Substitutions in a minibinder against the DnaJ-like protein DjlA

A binder for this site on the DnaJ-like protein DjlA, from the PVC group of bacteria, faces a mixed surface: helices rich in aliphatic side chains, interspersed with polar groups and bordered by an acidic loop. The chemical problem is to cover nonpolar surface without depriving polar or charged groups of partners. The designs below form a ranked series of variants of a 66-residue minibinder. All structures and effects on binding come from computation, and none from experiment.

Target sequence, possibly one domain of the protein: MVNPWVTGAMGWAFGGPLGGLIGYAAGTLINALAENATKAAKPPPRPPRPAPRASAGADRHNFAVSLLALTAAMMQADGRAMRSELIVAQKFFIQQFGRNLAQTLMPILRDLLREEIPVEIVCRQIRANMSNPQRLTLLHYLYSLAYADGHLHPNEERLLDLIARTLGIRPADRDSIAAMFAPRGDKYADYRVLEVAPDATDDEIRKAYRRLSMKHHPDKVATLGPEFQRAATEKFQRINAAYSAIKKARGMT

Starting binder, which serves as the first lead: SPPSPEEQRKRLVLAKIHIRIAFDIIKENQPGPLLKFVEEAATLLRQLFGRNPDAEAFIAKLYAEA

Here is the predicted structure of the unmutated complex.
């Protein structure tokens, strides 16, 4: 039987007893819906495993809330939602949650655009409940959303900085993610991706590459499903490309 | 210490998002328990926020849609 306090804690992107009670109610309901879908698929004589399904449902629900809240906040930063941002958000929601849940989430996102979004509260709860690789992948999505029309507005840049700080992401990690979206002709973007100065030694560059390859390996987000693995793979491939380009430019072996 | 009025407003926004997502999922997939869910959500919101006018308006909207 699922422990309500465990479900409440897992339902928490929103600190304190208030979020525990809300997560408990939502987790219980999502668990019941998962049980009905399992029974419709005819899994007798196996009883459902309440703990894993309840925990997975609550985690999925809480991640959806956090994603919606931060997406809405990013769209509000420039004073209105852009069609290109809605398309990026919709694609990501479909990839992350499937078409049916994404279709449910999009009207909610539109309604949230009229609300004041509690970004710092959301981010503190994400930091408490998600691993550093998962938080980096989330920040990567928010950068891709912000760059949906090809450039980063100053208000979006300030908000991304606040989000990165409140998520506990190091400035070098934030700058590395931002460098993935650097304009064409930025000759030092590859160095920023690797978190090294342009005058770094070859040995420093090799060490940075090995460290970042381990840190951003897609396996670090495997438990979040294939969509997070794809996002982590994009970062991992960008790291490899940056290293290859620097090696070629310097004649490194 | 208890949350400030500003923090309570922000927490209410998040609570409404949670409840709205759950409500829409139930309505779309298995509407039989929908009214019971709204009753439990209303009880929870009143326990957490009292008779907050924004929360009461949200609860009324859910009942109307149920």
């Amino acid at each position: 039987m699922v422990n309500p306090w465990v479900t409440g804690a897992m339902g928490w992107a929103f600190g304190g007893p208030l979020g525990g009670l809300i997560g408990y109610a939502a987790g219980t309901l999502i668990n019941a819906l998962a049980e009905n879908a399992t029974k419709a698929a005819k899994p007798p004589p196996r009883p459902p495993r309440p703990a894993p399904r309840a925990s997975a449902g609550a985690d999925r629900h809480n991640f959806a809330v956090s994603l919606l809240a931060l997406t809405a906040a990013m769209m509000q930063a420039d004073g209105r939602a852009m069609r290109s941002e809605l398309i990026v958000a919709q694609k990501f929601f479909i990839q992350q949650f499937g078409r049916n849940l994404a279709q449910t989430l999009m009207p909610i996102l539109r309604d949230l655009l009229r609300e004041e979004i509690p970004v710092e509260i959301v981010c503190r709860q994400i930091r408490a409940n998600m691993s550093n690789p998962q938080r980096l992948t989330l920040l990567h999505y928010l950068y891709s959303l912000a760059y949906a029309d090809g450039h980063l507005h100053p208000n979006e840049e300030r908000l991304l900085d606040l989000i990165a700080r409140t998520l506990g992401i190091r400035p070098a990690d934030r700058d590395s993610i931002a460098a993935m979206f650097a304009p064409r002709g930025d000759k030092y973007a590859d160095y920023r991706v690797l978190e090294v100065a342009p005058d770094a030694t070859d040995d420093e560059i090799r060490k940075a590459y090995r460290r970042l390859s381990m840190k951003h390996h897609p396996d670090k987000v495997a438990t979040l499903g294939p969509e997070f693995q794809r996002a982590a793979t994009e970062k991992f491939q960008r790291i490899n490309a940056a290293y290859s380009a620097i090696k070629k430019a310097r004649g490194m072996t | 210490s208890p949350p400030s009025p500003e923090e309570q407003r922000k927490r209410l926004v998040l609570a409404k998002i949670h409840i709205r997502i759950a409500f829409d999922i139930i309505k779309e997939n298995q509407p039989g328990p929908l009214l019971k869910f709204v009753e439990e959500a209303a009880t929870l919101l009143r326990q957490l926020f009292g008779r907050n006018p924004d929360a009461e308006a949200f609860i009324a909207k859910l009942y109307a849609e149920a």

In our computational screen, p.Leu14Ala is predicted to weaken binding greatly. Leu14, in the binder's first helix, lies in light contact with target Pro118, Ile121 and Val122, and the alanine design cannot be placed reliably on the target. The leucine may shield this nonpolar patch more than its slight contacts suggest. The starting design remains the current lead.

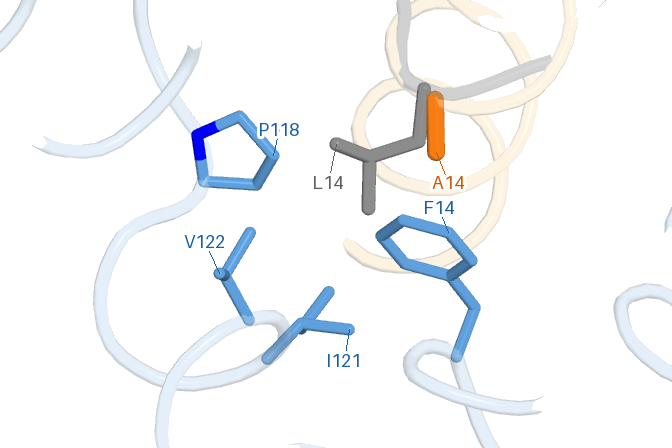
The p.Leu14Ala design overlaid on the lead's pose near target Pro118, Ile121 and Val122, with the old side chain gray, the new one orange and target residues blue. Here and below, any dashes link polar atoms that lie close in one sampled model; a bond that most other predictions lack is treated as absent in the text.

The p.Val13Lys variant is predicted to lose affinity. Binder Val13, also in the first helix, grazes target loop residues Glu115, Glu116 and Pro118. Lysine might seem a natural partner for the glutamates, but the design yields no dependable pose, so there is no support for such a salt bridge. Valine is retained.

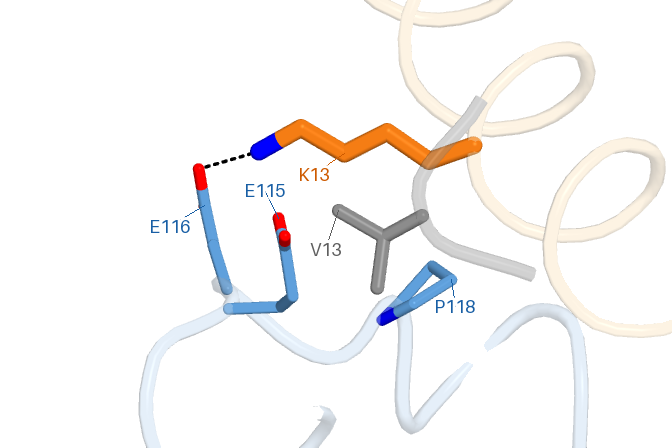
The p.Val13Lys substitution beside target Glu115, Glu116 and Pro118.

Under p.Arg11Leu, modelled binding is better. Neither residue at this first-helix position makes a consistent target contact, so direct contacts do not explain the gain. The binder shifts, bringing its Val13 against target Pro118 and its Asp54 near the like-charged target Glu115. Replacing a charge with a helix-friendly nonpolar side chain may help indirectly. This design becomes the current lead.

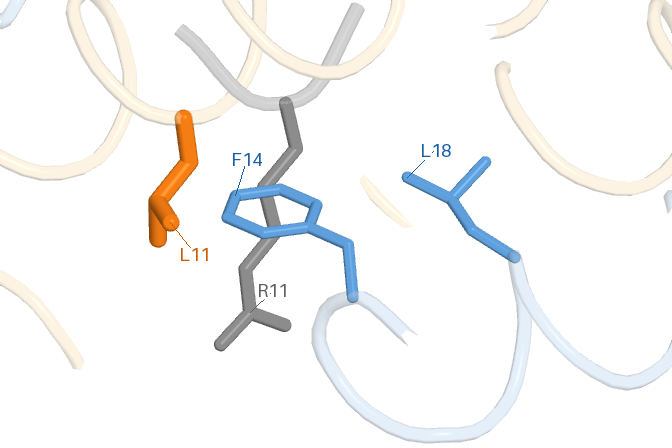
The p.Arg11Leu substitution with target Phe14 and Leu18.

The screen predicts that p.Ile21Val strengthens binding. Ile21 of the binder's first helix rests against target His61, Val65, Leu68 and Leu105, and valine keeps all but Leu68. Elsewhere, binder Lys10 meets target Ile121, and binder Asp54 is no longer close to target Glu115. A branched side chain shorter by one carbon may seat more comfortably, and relief of the charge repulsion could contribute. Val21 is carried forward with Leu11.

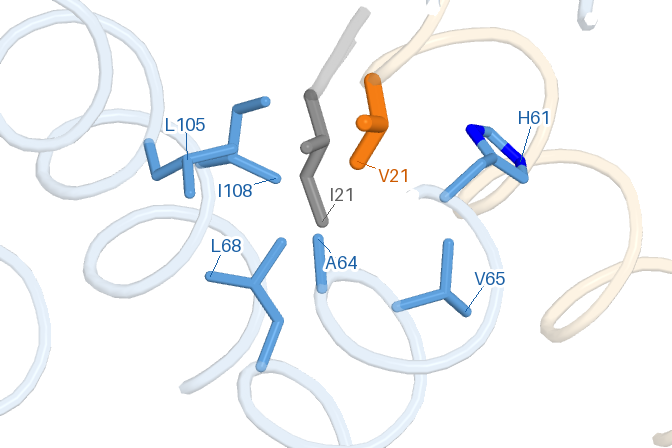
The p.Ile21Val substitution among target His61, Val65, Leu68 and Leu105.

The p.Leu48Trp variant is expected to keep about the same affinity. Leu48, in the binder's second helix, has no lasting target contact, whereas tryptophan lies against target Pro4, Trp12 and Leu18 and forms a backbone hydrogen bond with Trp5. In the shifted pose, binder Leu14 and Ala15 also reach target Trp12, and binder Ile25 reaches target Leu29. These added contacts bring no clear advantage, and the substitution is not kept.

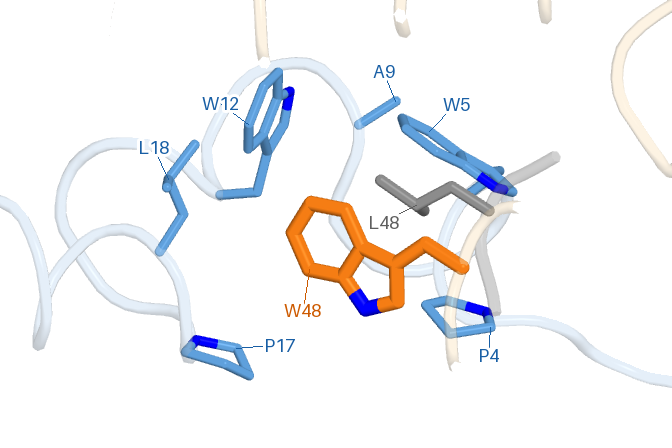
The p.Leu48Trp substitution with target Pro4, Trp5, Trp12 and Leu18.

Under p.Glu40Met, computed binding is worse. Glu40 of the binder's second helix has no regular partner on the target in the current lead. Methionine touches target Leu21, and the binder moves so that its Leu44 meets target Pro17. The altered pose or the lost charge may cost more than this packing returns, although the contacts do not settle the cause. Glu40 stays.

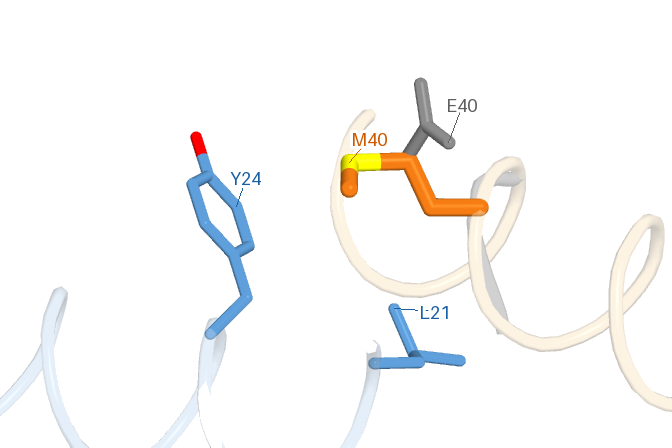
The p.Glu40Met substitution near target Leu21 and Tyr24, with the earlier binder overlaid on the new pose.

In the screen, p.Gln30Tyr is predicted to leave binding essentially unchanged. Gln30 lies in a binder loop and does not consistently engage the target, while tyrosine reaches target Val6 and Met10. Packing from this loop appears to be worth little, and the current lead stands.

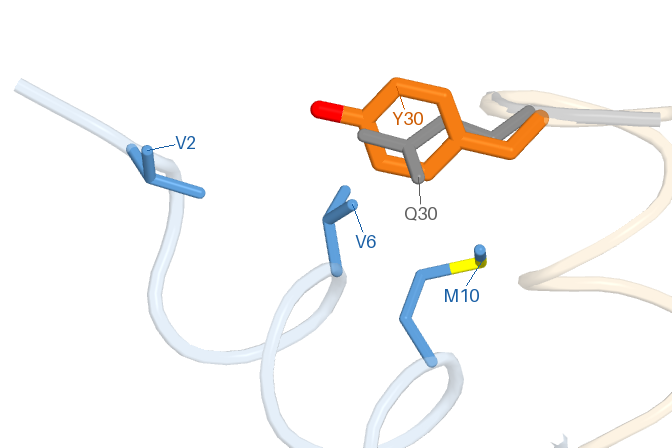
The p.Gln30Tyr substitution near target Val6 and Met10, with the earlier binder overlaid on the new pose.

The p.Ile19Val variant roughly keeps its predicted affinity. Neither side chain at this first-helix position holds a contact with the target, which is consistent with a small trim being tolerated. The substitution is not adopted.

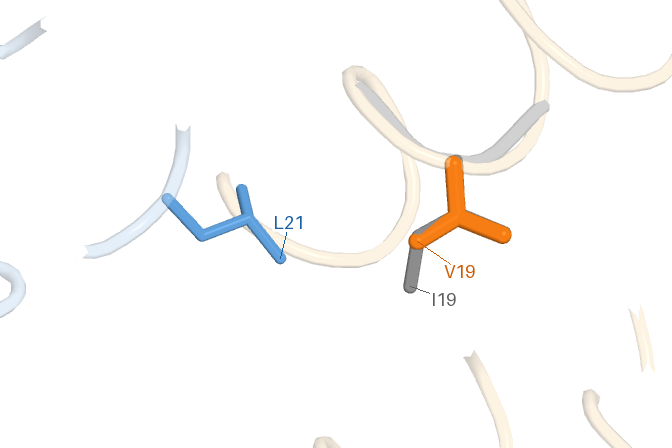
The p.Ile19Val substitution near target Leu21, with the earlier binder overlaid on the new pose.

Under p.Leu11Tyr and p.His18Val together, predicted binding is much worse. In the first helix of the current lead, Leu11 now contacts target Ile121, while His18 hydrogen-bonds to target His61 and rests against Val65. The new design has no reliable placement. Valine cannot supply the hydrogen bond and tyrosine may be too bulky, but this design cannot separate the two effects. Both substitutions are dropped.

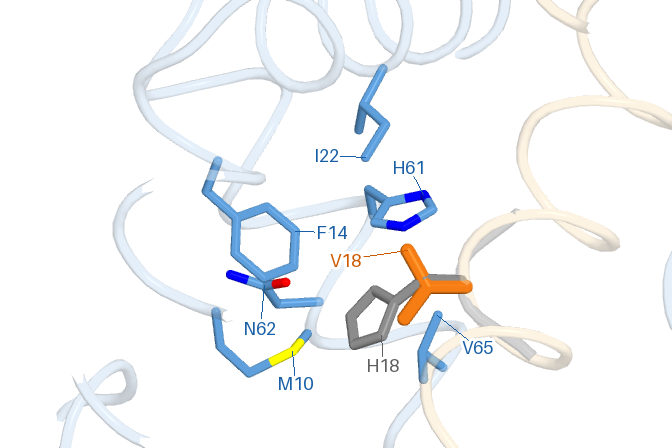
The p.His18Val substitution overlaid on the lead's pose, near target His61, Asn62 and Val65.

Our screen predicts that p.Ile17Tyr with p.Val21Asn weakens binding sharply. Binder Ile17 sits against target Val65 and Leu112, and binder Val21, one helical turn away, against target His61, Val65 and Leu105. No credible pose emerges once both are replaced. A large ring could crowd this mostly aliphatic surface, and an amide would be costly to bury there, so either or both may be responsible. The current lead is unchanged.

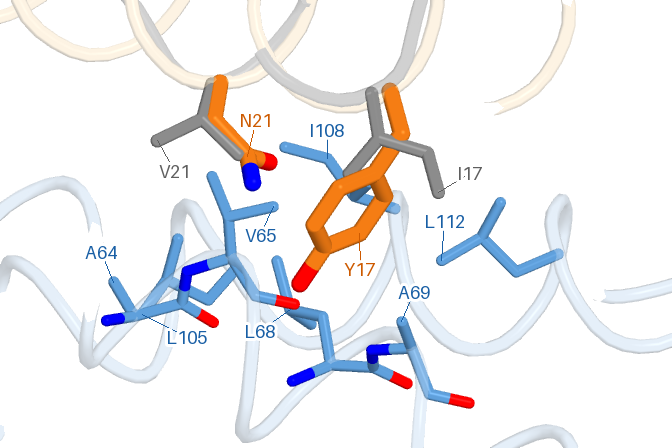
The p.Ile17Tyr and p.Val21Asn substitutions overlaid on the lead's pose, among target Val65, Leu68, Leu105 and Leu112.

The p.Gln30Asn variant is computed to retain similar affinity. The pose shifts, and asparagine brushes target Val6 and Met10, where glutamine has no persistent contact. As with tyrosine, the identity of this loop residue seems to matter little. Gln30 is kept.

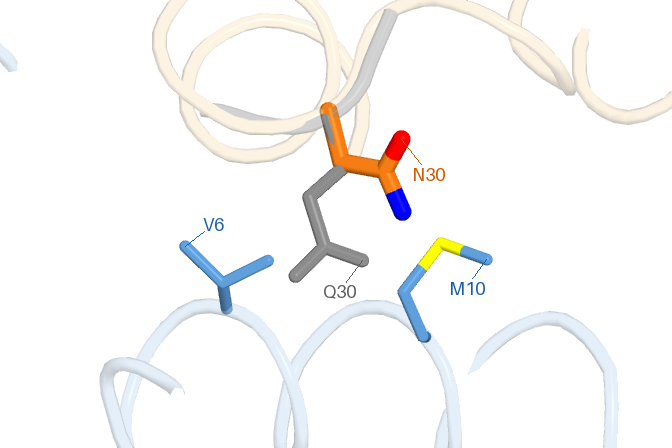
The p.Gln30Asn substitution near target Val6 and Met10, with the earlier binder overlaid on the new pose.

Under p.His18Leu, modelled binding is far worse. Leucine could in principle replace the packing of binder His18 against target Val65, but not its hydrogen bond to target His61, and the design finds no trustworthy pose. This single substitution suggests that the polarity or flat shape of the imidazole matters, and that losing it could suffice to explain the earlier result with valine. His18 remains.

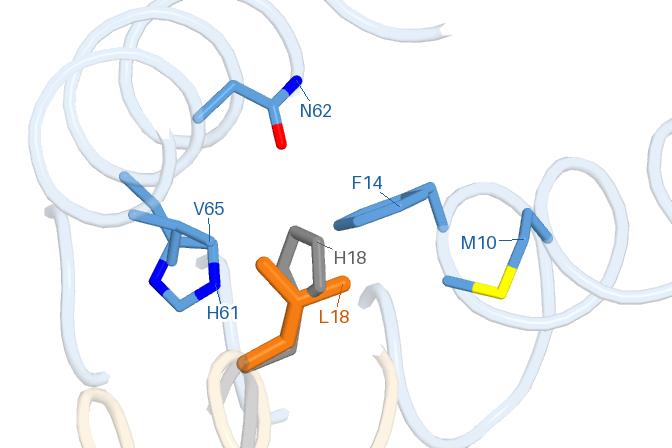
The p.His18Leu design overlaid on the lead's pose, near target His61, Asn62 and Val65.

In the screen, p.Leu48Lys is predicted to make little difference to binding. Unlike leucine, lysine lies against target Trp12. As the pose shifts, binder Glu7 meets target Trp5, binder Leu11 meets target Ala9, and binder Lys10 trades target Ile121 for Glu116. Position 48 thus appears to accept aliphatic, aromatic and charged side chains alike, and the current lead keeps its leucine.

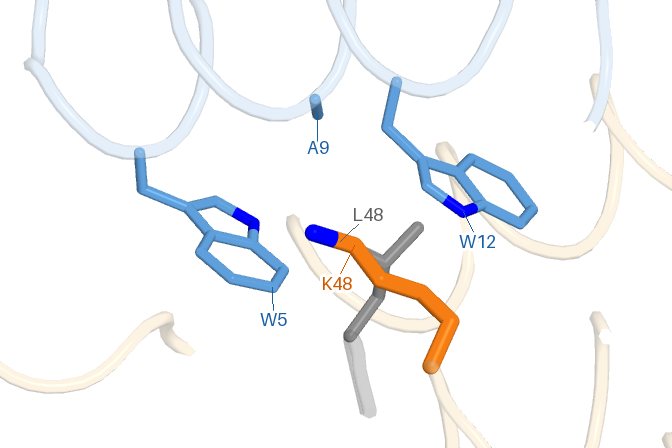
The p.Leu48Lys substitution with target Trp5, Ala9 and Trp12.

The p.Ile26Thr variant is predicted to lose much of its affinity. Ile26, late in the binder's first helix, touches target Leu29 in the starting design but has no stable target contact in the current lead. Threonine meets target Leu18 in a shifted pose, where binder Leu11, Val13 and Ala15 gain target Leu33, Glu115 and Leu29, respectively. Meanwhile, binder Lys10 loses target Ile121 and binder Val21 loses target Leu105. Threonine is more polar and less suited to helices, so it may disturb the binder's own structure. Ile26 is retained.

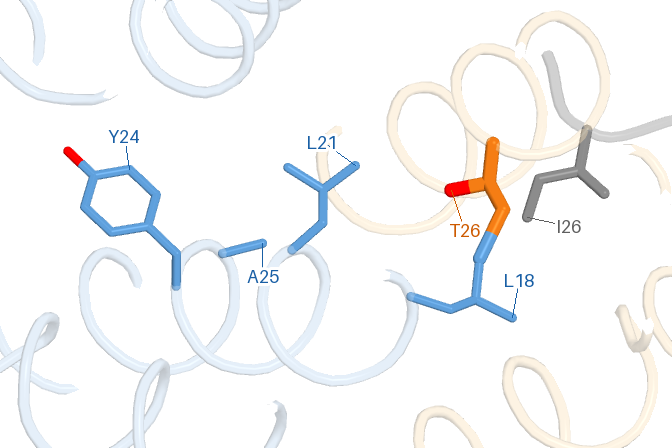
The p.Ile26Thr substitution with target Leu18, Leu21, Tyr24 and Ala25.

Under p.Ile25Gln and p.Glu28Lys together, computed binding is better. Near the end of the current lead's first helix, Ile25 contacts target Leu101 and Glu28 only skims target Thr104. The new Gln25 lies against both target residues and hydrogen-bonds to Asn100 and Thr104. Binder Lys28 rests on target Asn100 and hydrogen-bonds to its backbone and to Gln103. The pose shifts, adding a hydrogen bond from binder Asn29 to target Asn100 and removing the salt bridge from binder Lys16 to target Glu115. The polar network plausibly outweighs that loss, though neither substitution can be credited alone. Both enter the current lead.

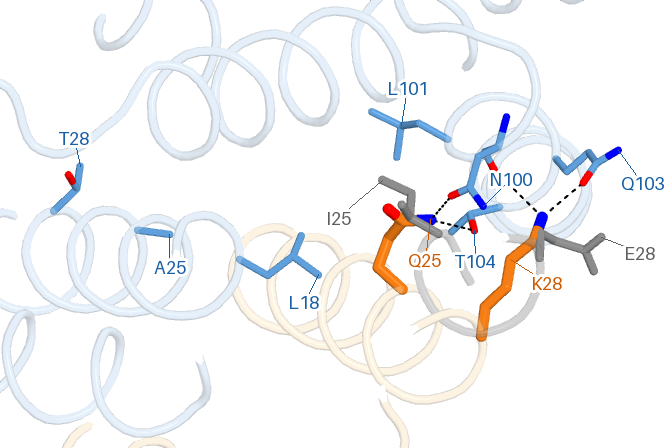
The p.Ile25Gln and p.Glu28Lys substitutions with target Asn100, Leu101, Gln103 and Thr104.

The screen predicts that p.Val13His with p.Gln30Tyr weakens binding severely. In the current lead, Val13 sits against target Pro118 and Gln30 has no settled contact; the new design cannot be positioned with confidence. Because p.Gln30Tyr alone is roughly neutral in an earlier lead and p.Val13Lys is unfavorable, a larger, more polar residue at position 13 is the likelier cause, although histidine is not tested alone. Neither substitution is kept.

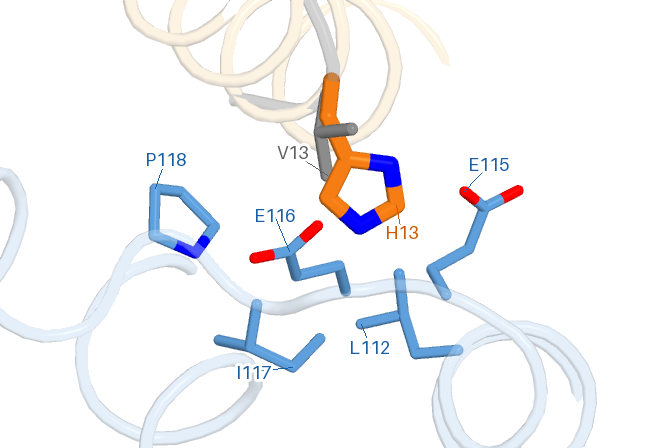
The p.Val13His substitution overlaid on the lead's pose, beside target Glu115, Glu116 and Pro118.

The best design overall carries p.Arg11Leu, p.Ile21Val, p.Ile25Gln and p.Glu28Lys. It is predicted to bind far better than the starting design, and its interface is modelled with confidence.

Final binder sequence: SPPSPEEQRKLLVLAKIHIRVAFDQIKKNQPGPLLKFVEEAATLLRQLFGRNPDAEAFIAKLYAEA

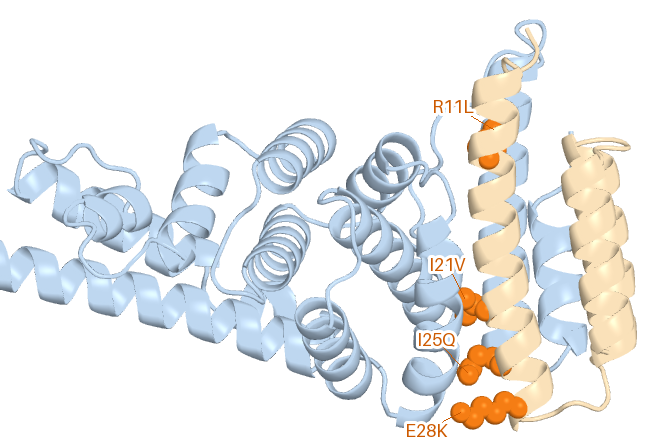
The final complex, with the target pale blue, the binder pale orange and side chains that differ from the start shown as orange spheres.

The predictions favor a binder whose first helix carries most of the interface with compact aliphatic side chains: Leu11 against target Leu33 and Ile121, Val13 and Leu14 near target Pro118, Ile17 against target Val65 and Leu112, and Val21 among target His61, Val65, Leu105 and Ile108. They favor polar residues where the target offers hydrogen bonds, namely His18 opposite target His61, and Gln25 with Lys28 opposite target Asn100, Gln103 and Thr104. In the final model, the binder's second helix adds packing through Phe37, Glu40, Leu44 and Leu48. The single substitutions tried at binder positions 19, 30 and 48 are about neutral, even when they add contacts.

The predictions argue against shrinking binder Leu14, placing a large polar residue at position 13, making position 18 aliphatic, or introducing Thr26, Met40 or the pair Tyr17 and Asn21.